# Tuning a minibinder against a bacterial RidA protein

The target is a bacterial protein of the RidA family, and the binder is an 85-residue helical minibinder.

Target sequence: MEFKRENIHGGAAYEDFAGYARIAIAGPFAYVSGTTAVTPEGTVYGEGDAYAQAKYIFDKLVGLLKKNGYTCEEVVKVNIWTTDVSKNNDITKAYSEYFKEYRPACTWIGVASLNRPTQLVEIEMQAIKGAKIS

Starting binder: SFFERFTPEKQKRLLAAVARRSPSGNPQQDFEIAQELLNAYRAAASGKLSPEFRRQVGAEFRADPARYREVERLLVREARRILRE

Co-folded model of the target and the binder:
């Protein structure tokens, strides 16, 4: 069996420099790269506000998935890393606005740091075309 | 600022040069800071620097002033080199 591969650009210039896709698609499978709340201009959105950062990331990634033919229901895994676990309630709020109904598998952990000190959260996802809840 | 004379291709070369030299050893961080600074200088030069963008840059600067100064120094040096070509 041979899957068609597509690499979807997320709009960040660093993707070109480092050689990675925002979403790598193989057949029905979409692998979404770990993403933080960095704007196209290079700033960190939502400084000090984990809800705003998580919401920004989810809006971006879910938007890009939908543009490529995936739905929230088809997201089967969400991975969340945070530098401040005391903010988990705020991050959960953002997460639940998209995924409470669909209940994907979820990993959620605290880490020592992300690339920039103002980044509070990083999110990675996986989606499968045709993965409908029945 | 002389950054307004940078074509998109030269901007790409400039950011890549900063990331390859990466003063912090974290090329993604340094690339993103350089991108932020380049966009701020170009927006200021064209009168398009919004108060929100300025506030965001200020917050990032206050979080790590030494990093921003180091990346800015490298950004300016590499930009001058590219313009002399």
């Amino acid at each position: 069996m041979e899957f068609k591969r597509e690499n979807i650009h997320g709009g960040a210039a660093y993707e070109d420099f480092a050689g990675y896709a925002r979403i790598a698609i193989a057949g029905p499978f979409a692998y979404v790269s770990g993403t933080t709340a960095v704007t196209p201009e290079g700033t960190v959105y939502g400084e000090g506000d984990a809800y705003a950062q998580a919401k920004y990331i989810f809006d971006k990634l879910v938007g890009l998935l939908k543009k490529n033919g995936y739905t929230c229901e088809e997201v089967v895994k969400v991975n969340i890393w945070t530098t401040d676990v005391s903010k988990n309630n705020d991050i959960t709020k953002a997460y639940s606005e998209y995924f409470k109904e669909y209940r994907p598998a979820c990993t959620w952990i605290g880490v020592a740091s992300l690339n920039r000190p103002t980044q509070l959260v990083e999110i990675e996802m996986q989606a499968i075309k045709g993965a409908k809840i029945s | 600022s002389f950054f307004e004379r940078f074509t998109p291709e030269k901007q790409k070369r400039l950011l890549a040069a900063v990331a390859r030299r990466s003063p912090s050893g974290n090329p993604q961080q340094d690339f993103e800071i350089a991108q932020e600074l380049l966009n701020a200088y170009r927006a200021a030069a064209s009168g398009k620097l919004s108060p929100e963008f300025r506030r965001q840059v200020g917050a990032e600067f206050r979080a790590d002033p030494a990093r921003y100064r180091e990346v800015e120094r490298l950004l300016v040096r590499e930009a001058r080199r590219i313009l002399r070509e």

The site on the target comprises a helical patch (Ala13, Tyr14, Phe17), a loop from Val38 to Glu47, and another loop from Asn115 to Gln119. All structures and binding effects described here are computed, not measured. Each step mutates the running best, initially the starting binder, and is compared with it.

## 1. E36S

The predicted change in binding for E36S is an increase. In helix 2, the binder's Glu36 touches the target's Gly42 and Thr43 and forms a salt bridge with Arg116. Serine gives up Thr43 and Arg116 but keeps Gly42 and a backbone hydrogen bond to Glu41. The binder's Gln35 now reaches Gly42 too, so a smaller side chain may let this loop settle closer. E36S joins the running best.

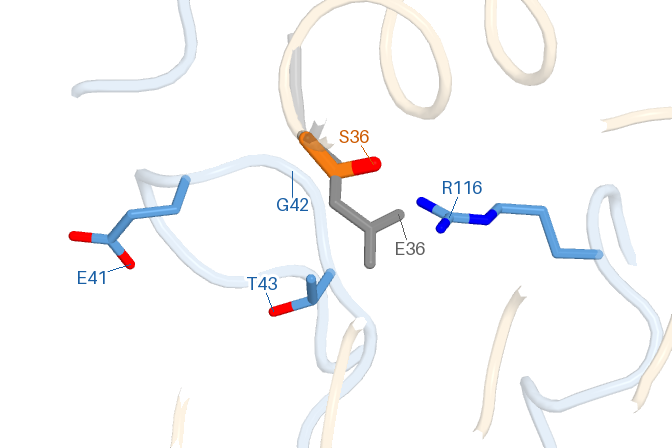
E36S beside the target's Glu41, Gly42, Thr43 and Arg116, with the old side chain gray, the new one orange and target residues blue. Each close-up shows one of several predicted models, with close polar atoms joined by dashes; the text follows the consensus of the predictions, so the two can differ.

## 2. A59P

The predicted consequence of A59P is greatly weakened binding. Proline touches the target's Glu47 just as alanine does, but the binder's neighboring Glu60 loses its hydrogen bond to Thr118. Proline lacks a backbone amide hydrogen and probably distorts helix 3. Ala59 stays.

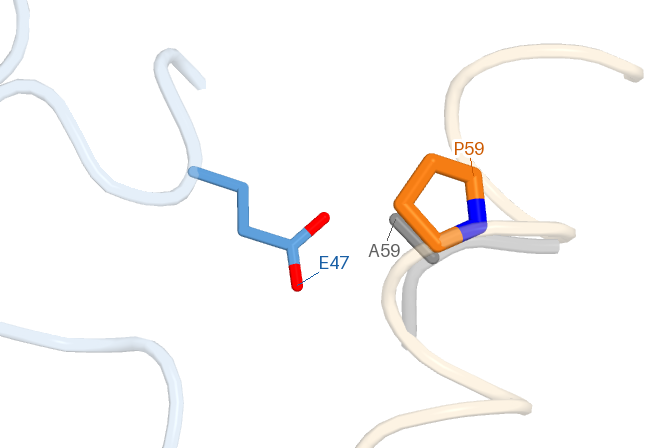
A59P and the target's Glu47.

## 3. F31L

Within the binder, F31L leaves predicted affinity about the same. Phe31, in helix 2, lies against the target's Ala13, Tyr14 and Phe17, whereas leucine reaches only Tyr14. The binder's Pro27 gains contact with Tyr14, which may partly compensate. The mutation is not kept.

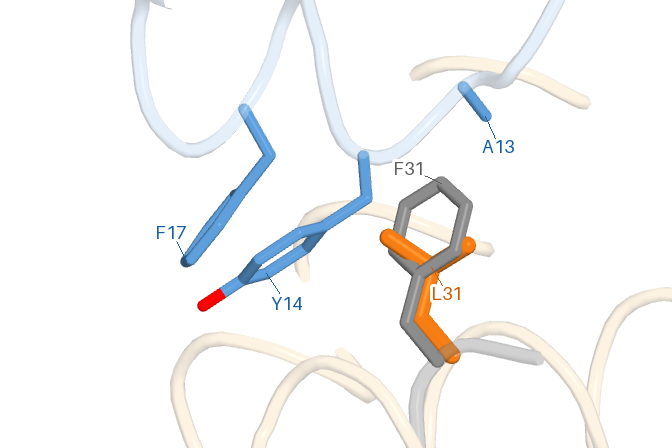
F31L with the target's Ala13, Tyr14 and Phe17.

## 4. Q35L+E60D

For Q35L+E60D, the computed change in binding is an increase. The binder's Leu35 loses glutamine's hydrogen bond to the target's Pro40 backbone but still covers Glu41 and Gly42. Asp60 gives up some packing against Thr118 while retaining the Arg116 salt bridge and hydrogen bonds to Thr118 and the Val44 backbone.

The binder's Ala63 also meets the target's Pro117, suggesting that the shorter acid lets helix 3 approach. Neither mutation can be credited alone, and both are carried forward.

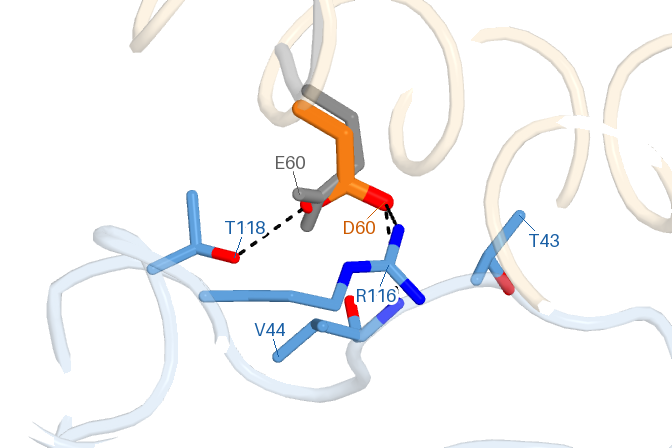
E60D among the target's Thr43, Val44, Arg116 and Thr118.

## 5. F31L

The expected consequence of F31L on this updated binder is essentially preserved binding. Leucine now touches the target's Ala13 as well as Tyr14, but still misses Phe17. An aromatic ring appears dispensable here, though removing it brings no gain. Phe31 remains.

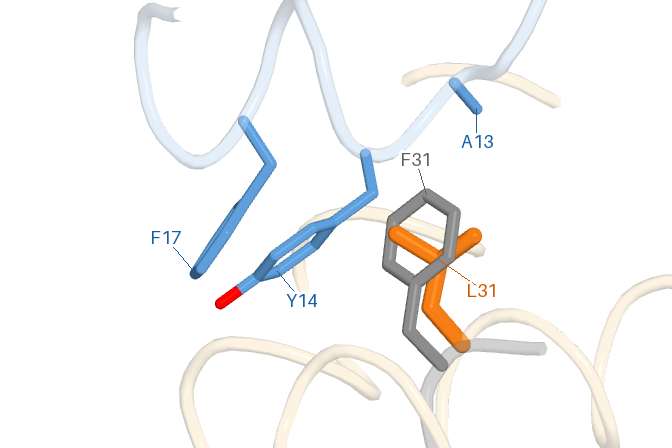
F31L against the target's Ala13, Tyr14 and Phe17.

## 6. A63E

The A63E change decreases the binder's predicted affinity. Glutamate keeps alanine's contact with the target's Pro117 and extends to Thr118. Extra contact need not help: a charged group pays to shed its water, and this one finds no salt bridge in return, which may explain the loss. Ala63 is retained.

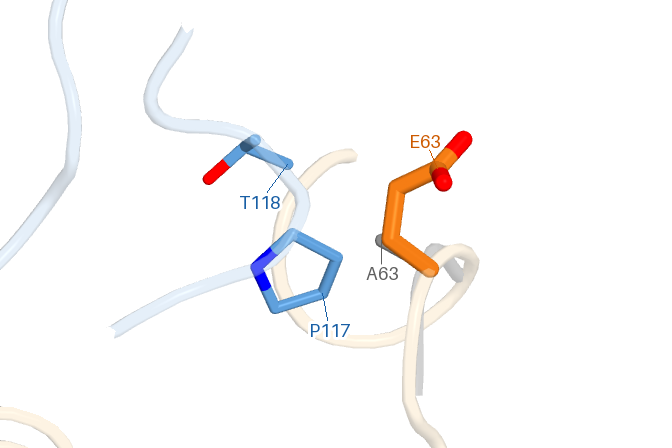
A63E next to the target's Pro117 and Thr118.

## 7. E32Q+D60E

The modelled change in binding for E32Q+D60E is a decrease. The binder's Gln32 still touches the target's Val38 but, being neutral, loses the salt bridge to Arg116. Glu60 keeps the hydrogen bonds to Val44 and Thr118, yet it also loses its Arg116 bridge, and the binder's Ala63 leaves Pro117. Lost charge pairing is a plausible cause, although the mutations' shares cannot be separated. Both are discarded.

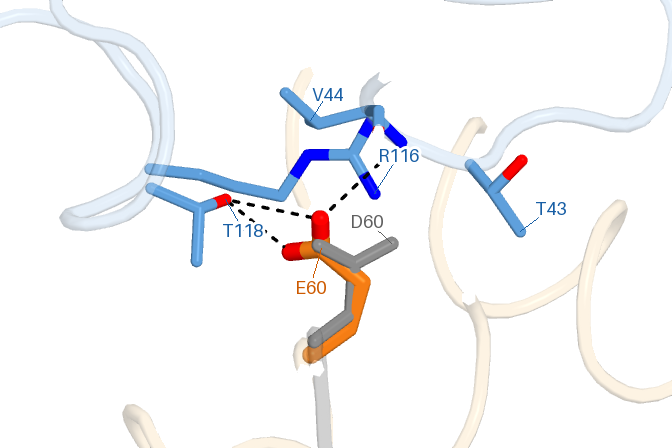
D60E with the target's Thr43, Val44, Arg116 and Thr118.

## 8. A16T+L35Y

The computed consequence of A16T+L35Y is roughly unchanged binding. In helix 1, the binder's Thr16 touches the target's Phe17 as alanine does. Tyr35 keeps leucine's contacts, reaches Ala13 and hydrogen-bonds to the Pro40 backbone. Losses elsewhere may offset this, including the contact between the binder's Glu32 and the target's Val38. Neither mutation is kept.

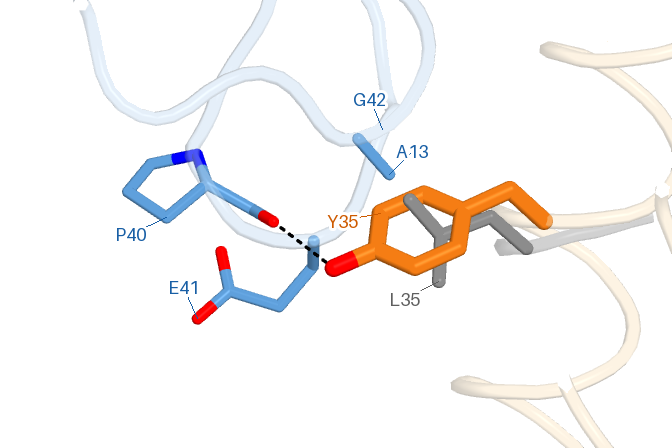
L35Y near the target's Ala13, Pro40, Glu41 and Gly42.

## 9. V57L

Within the binder, V57L increases predicted affinity. Val57, in helix 3, only grazes the target's Thr43, while the longer leucine rests against it. With no other contacts changing, the likely explanation is a small gap filled by nonpolar surface. Leucine also suits helices better than valine does. V57L enters the running best.

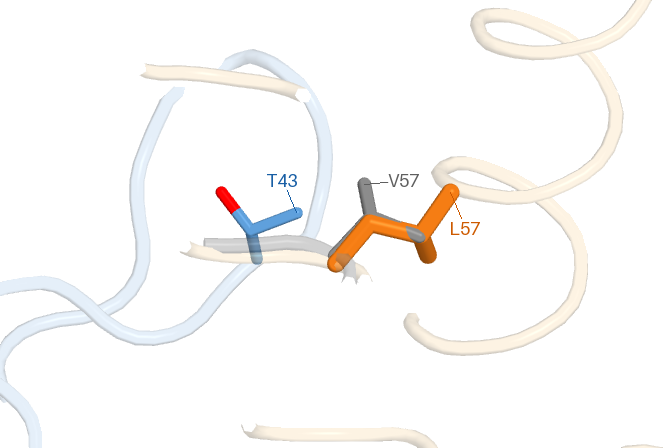
V57L and the target's Thr43.

## 10. A16D

For A16D, the predicted change in binding is negligible. Aspartate maintains alanine's contact with the target's Phe17, although the binder's Phe31 loses touch with that ring. Tolerance of a charge suggests that this position stays partly exposed to water. Ala16 stays.

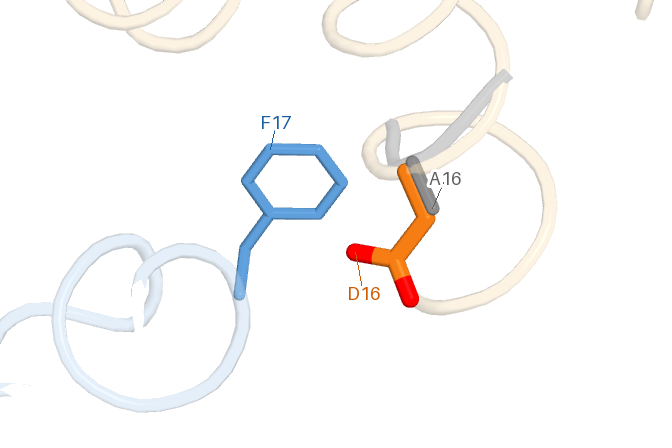
A16D beside the target's Phe17.

## 11. R20A+P27L

The modelled consequence of R20A+P27L is largely preserved binding. Shortening the binder's Arg20 removes its contact with the target's Phe17, while Leu27, like proline, merely brushes Tyr14. This edge of the interface seems to contribute little, unless the effects cancel. The running best is unchanged.

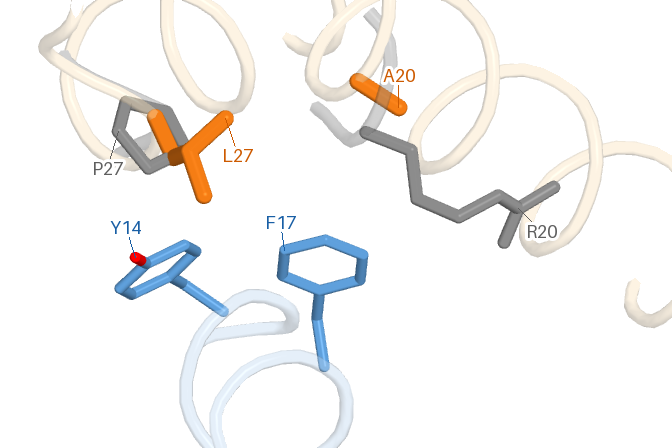
R20A+P27L with the target's Tyr14 and Phe17.

## 12. F31E

The F31E change hardly alters the binder's expected affinity. Glutamate loses the target's Phe17 but still touches Ala13 and Tyr14, and adds a hydrogen bond to the Tyr14 backbone. The binder's Lys12 also forms a salt bridge with the target's Asp16. Polar contacts may be substituting for aromatic packing. F31E is not adopted.

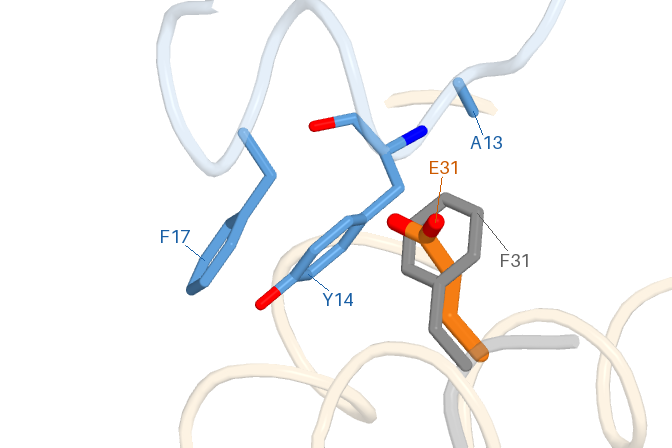
F31E by the target's Ala13, Tyr14 and Phe17.

## 13. E52Q+Q56V

The computed change in binding for E52Q+Q56V is a large decrease. At binder position 52, glutamine loses glutamate's faint contact with the target's Tyr45. Val56 still touches Thr43 but cannot make glutamine's hydrogen bond to it. That missing bond, valine's poorer fit in a helix, or the lost charge at position 52 could each contribute. Both mutations are dropped.

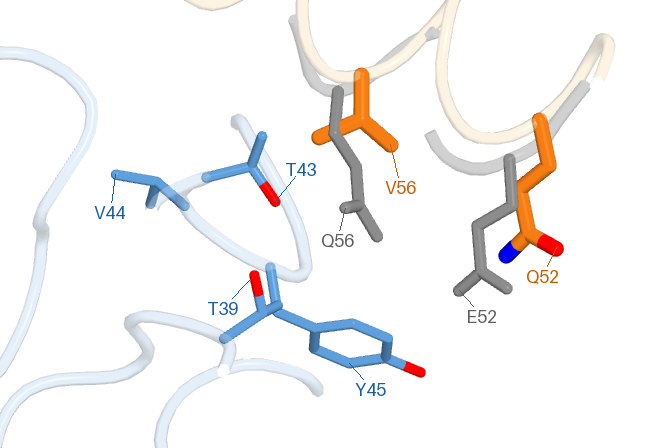
E52Q+Q56V near the target's Thr39, Thr43, Val44 and Tyr45.

## 14. F31H+D60E

The predicted consequence of F31H+D60E is weakened binding. The binder's His31 touches the target's Ala13 and Tyr14 but not Phe17, much like the tolerated replacements there. Glu60 keeps aspartate's hydrogen bonds and, this time, the Arg116 salt bridge. Since step 7 also includes D60E and also fares worse, the longer acid is the likelier cause, though it is never tested alone. Neither mutation is retained.

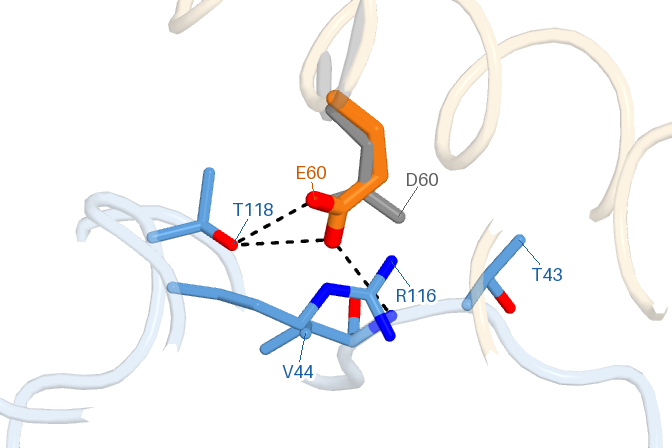
D60E alongside the target's Thr43, Val44, Arg116 and Thr118.

## 15. E52Y

Within the binder, E52Y sharply decreases predicted affinity. Tyrosine lies against the target's Tyr45, which glutamate scarcely reaches, and no contact is lost, so the contacts do not explain the drop. As in step 13, a large loss accompanies removal of the binder's Glu52, hinting that its charge matters. Glu52 stays.

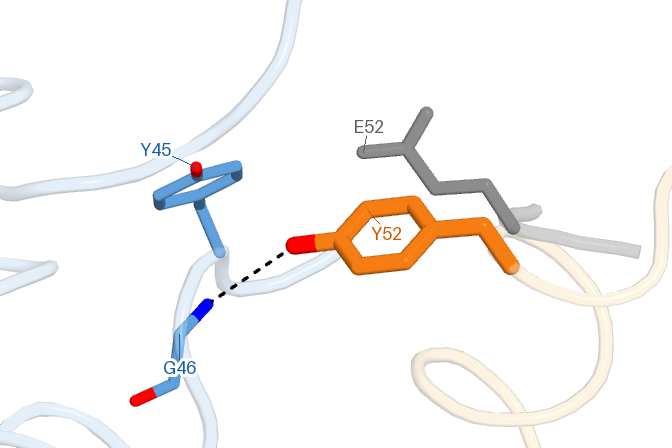
E52Y with the target's Tyr45 and Gly46.

## 16. I33T+N39D

For I33T+N39D, the expected change in binding is a large decrease. The binder's Thr33 loses isoleucine's slight contact with the target's Arg116. Asp39 cannot donate asparagine's hydrogen bond to the Glu41 backbone, and it puts a negative charge near that acidic residue. The binder's Tyr68 also loses its hydrogen bond to Arg116. Either mutation could be responsible, and both are discarded.

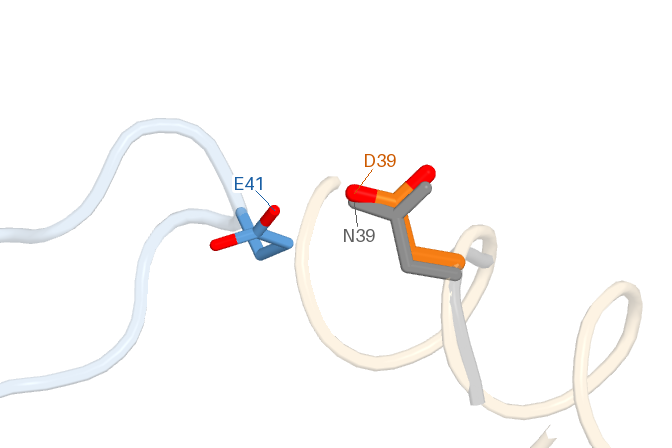
N39D and the target's Glu41.

## The resulting design

The overall best comes from step 9 and carries Q35L+E36S+V57L+E60D. Its predicted binding is far better than the starting binder's, and its interface is modelled with confidence.

Final binder: SFFERFTPEKQKRLLAAVARRSPSGNPQQDFEIALSLLNAYRAAASGKLSPEFRRQLGADFRADPARYREVERLLVREARRILRE

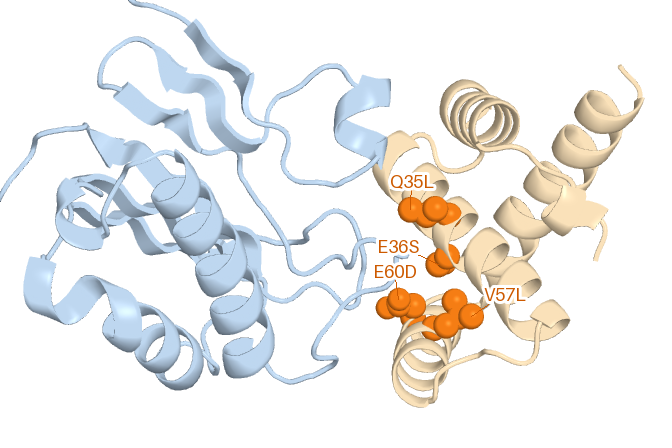
The final complex, with the target pale blue, the binder pale orange and side chains that differ from the start as orange spheres.

## What this target wants

The predictions favor a close fit to the target's two loops. Along Glu41 to Thr43, they favor a small serine at binder position 36 and leucine at 57, with leucine suitable at 35. The hydrogen-bonding amides Asn39 and Gln56 look worth keeping, though each is changed only as part of a pair. Around the target's Arg116, the preferred arrangement has acids at binder positions 32 and 60, the latter apparently best as aspartate, supported by Tyr68. Binder positions 16 and 31, facing the target's helical patch, accept varied side chains with little effect.

Within the binder, the predictions argue against proline at 59, glutamate in place of the small Ala63, and replacing Glu52. They also caution against combinations that remove hydrogen bonds or salt bridges to the target's loops, or that may bring like charges together near its Glu41.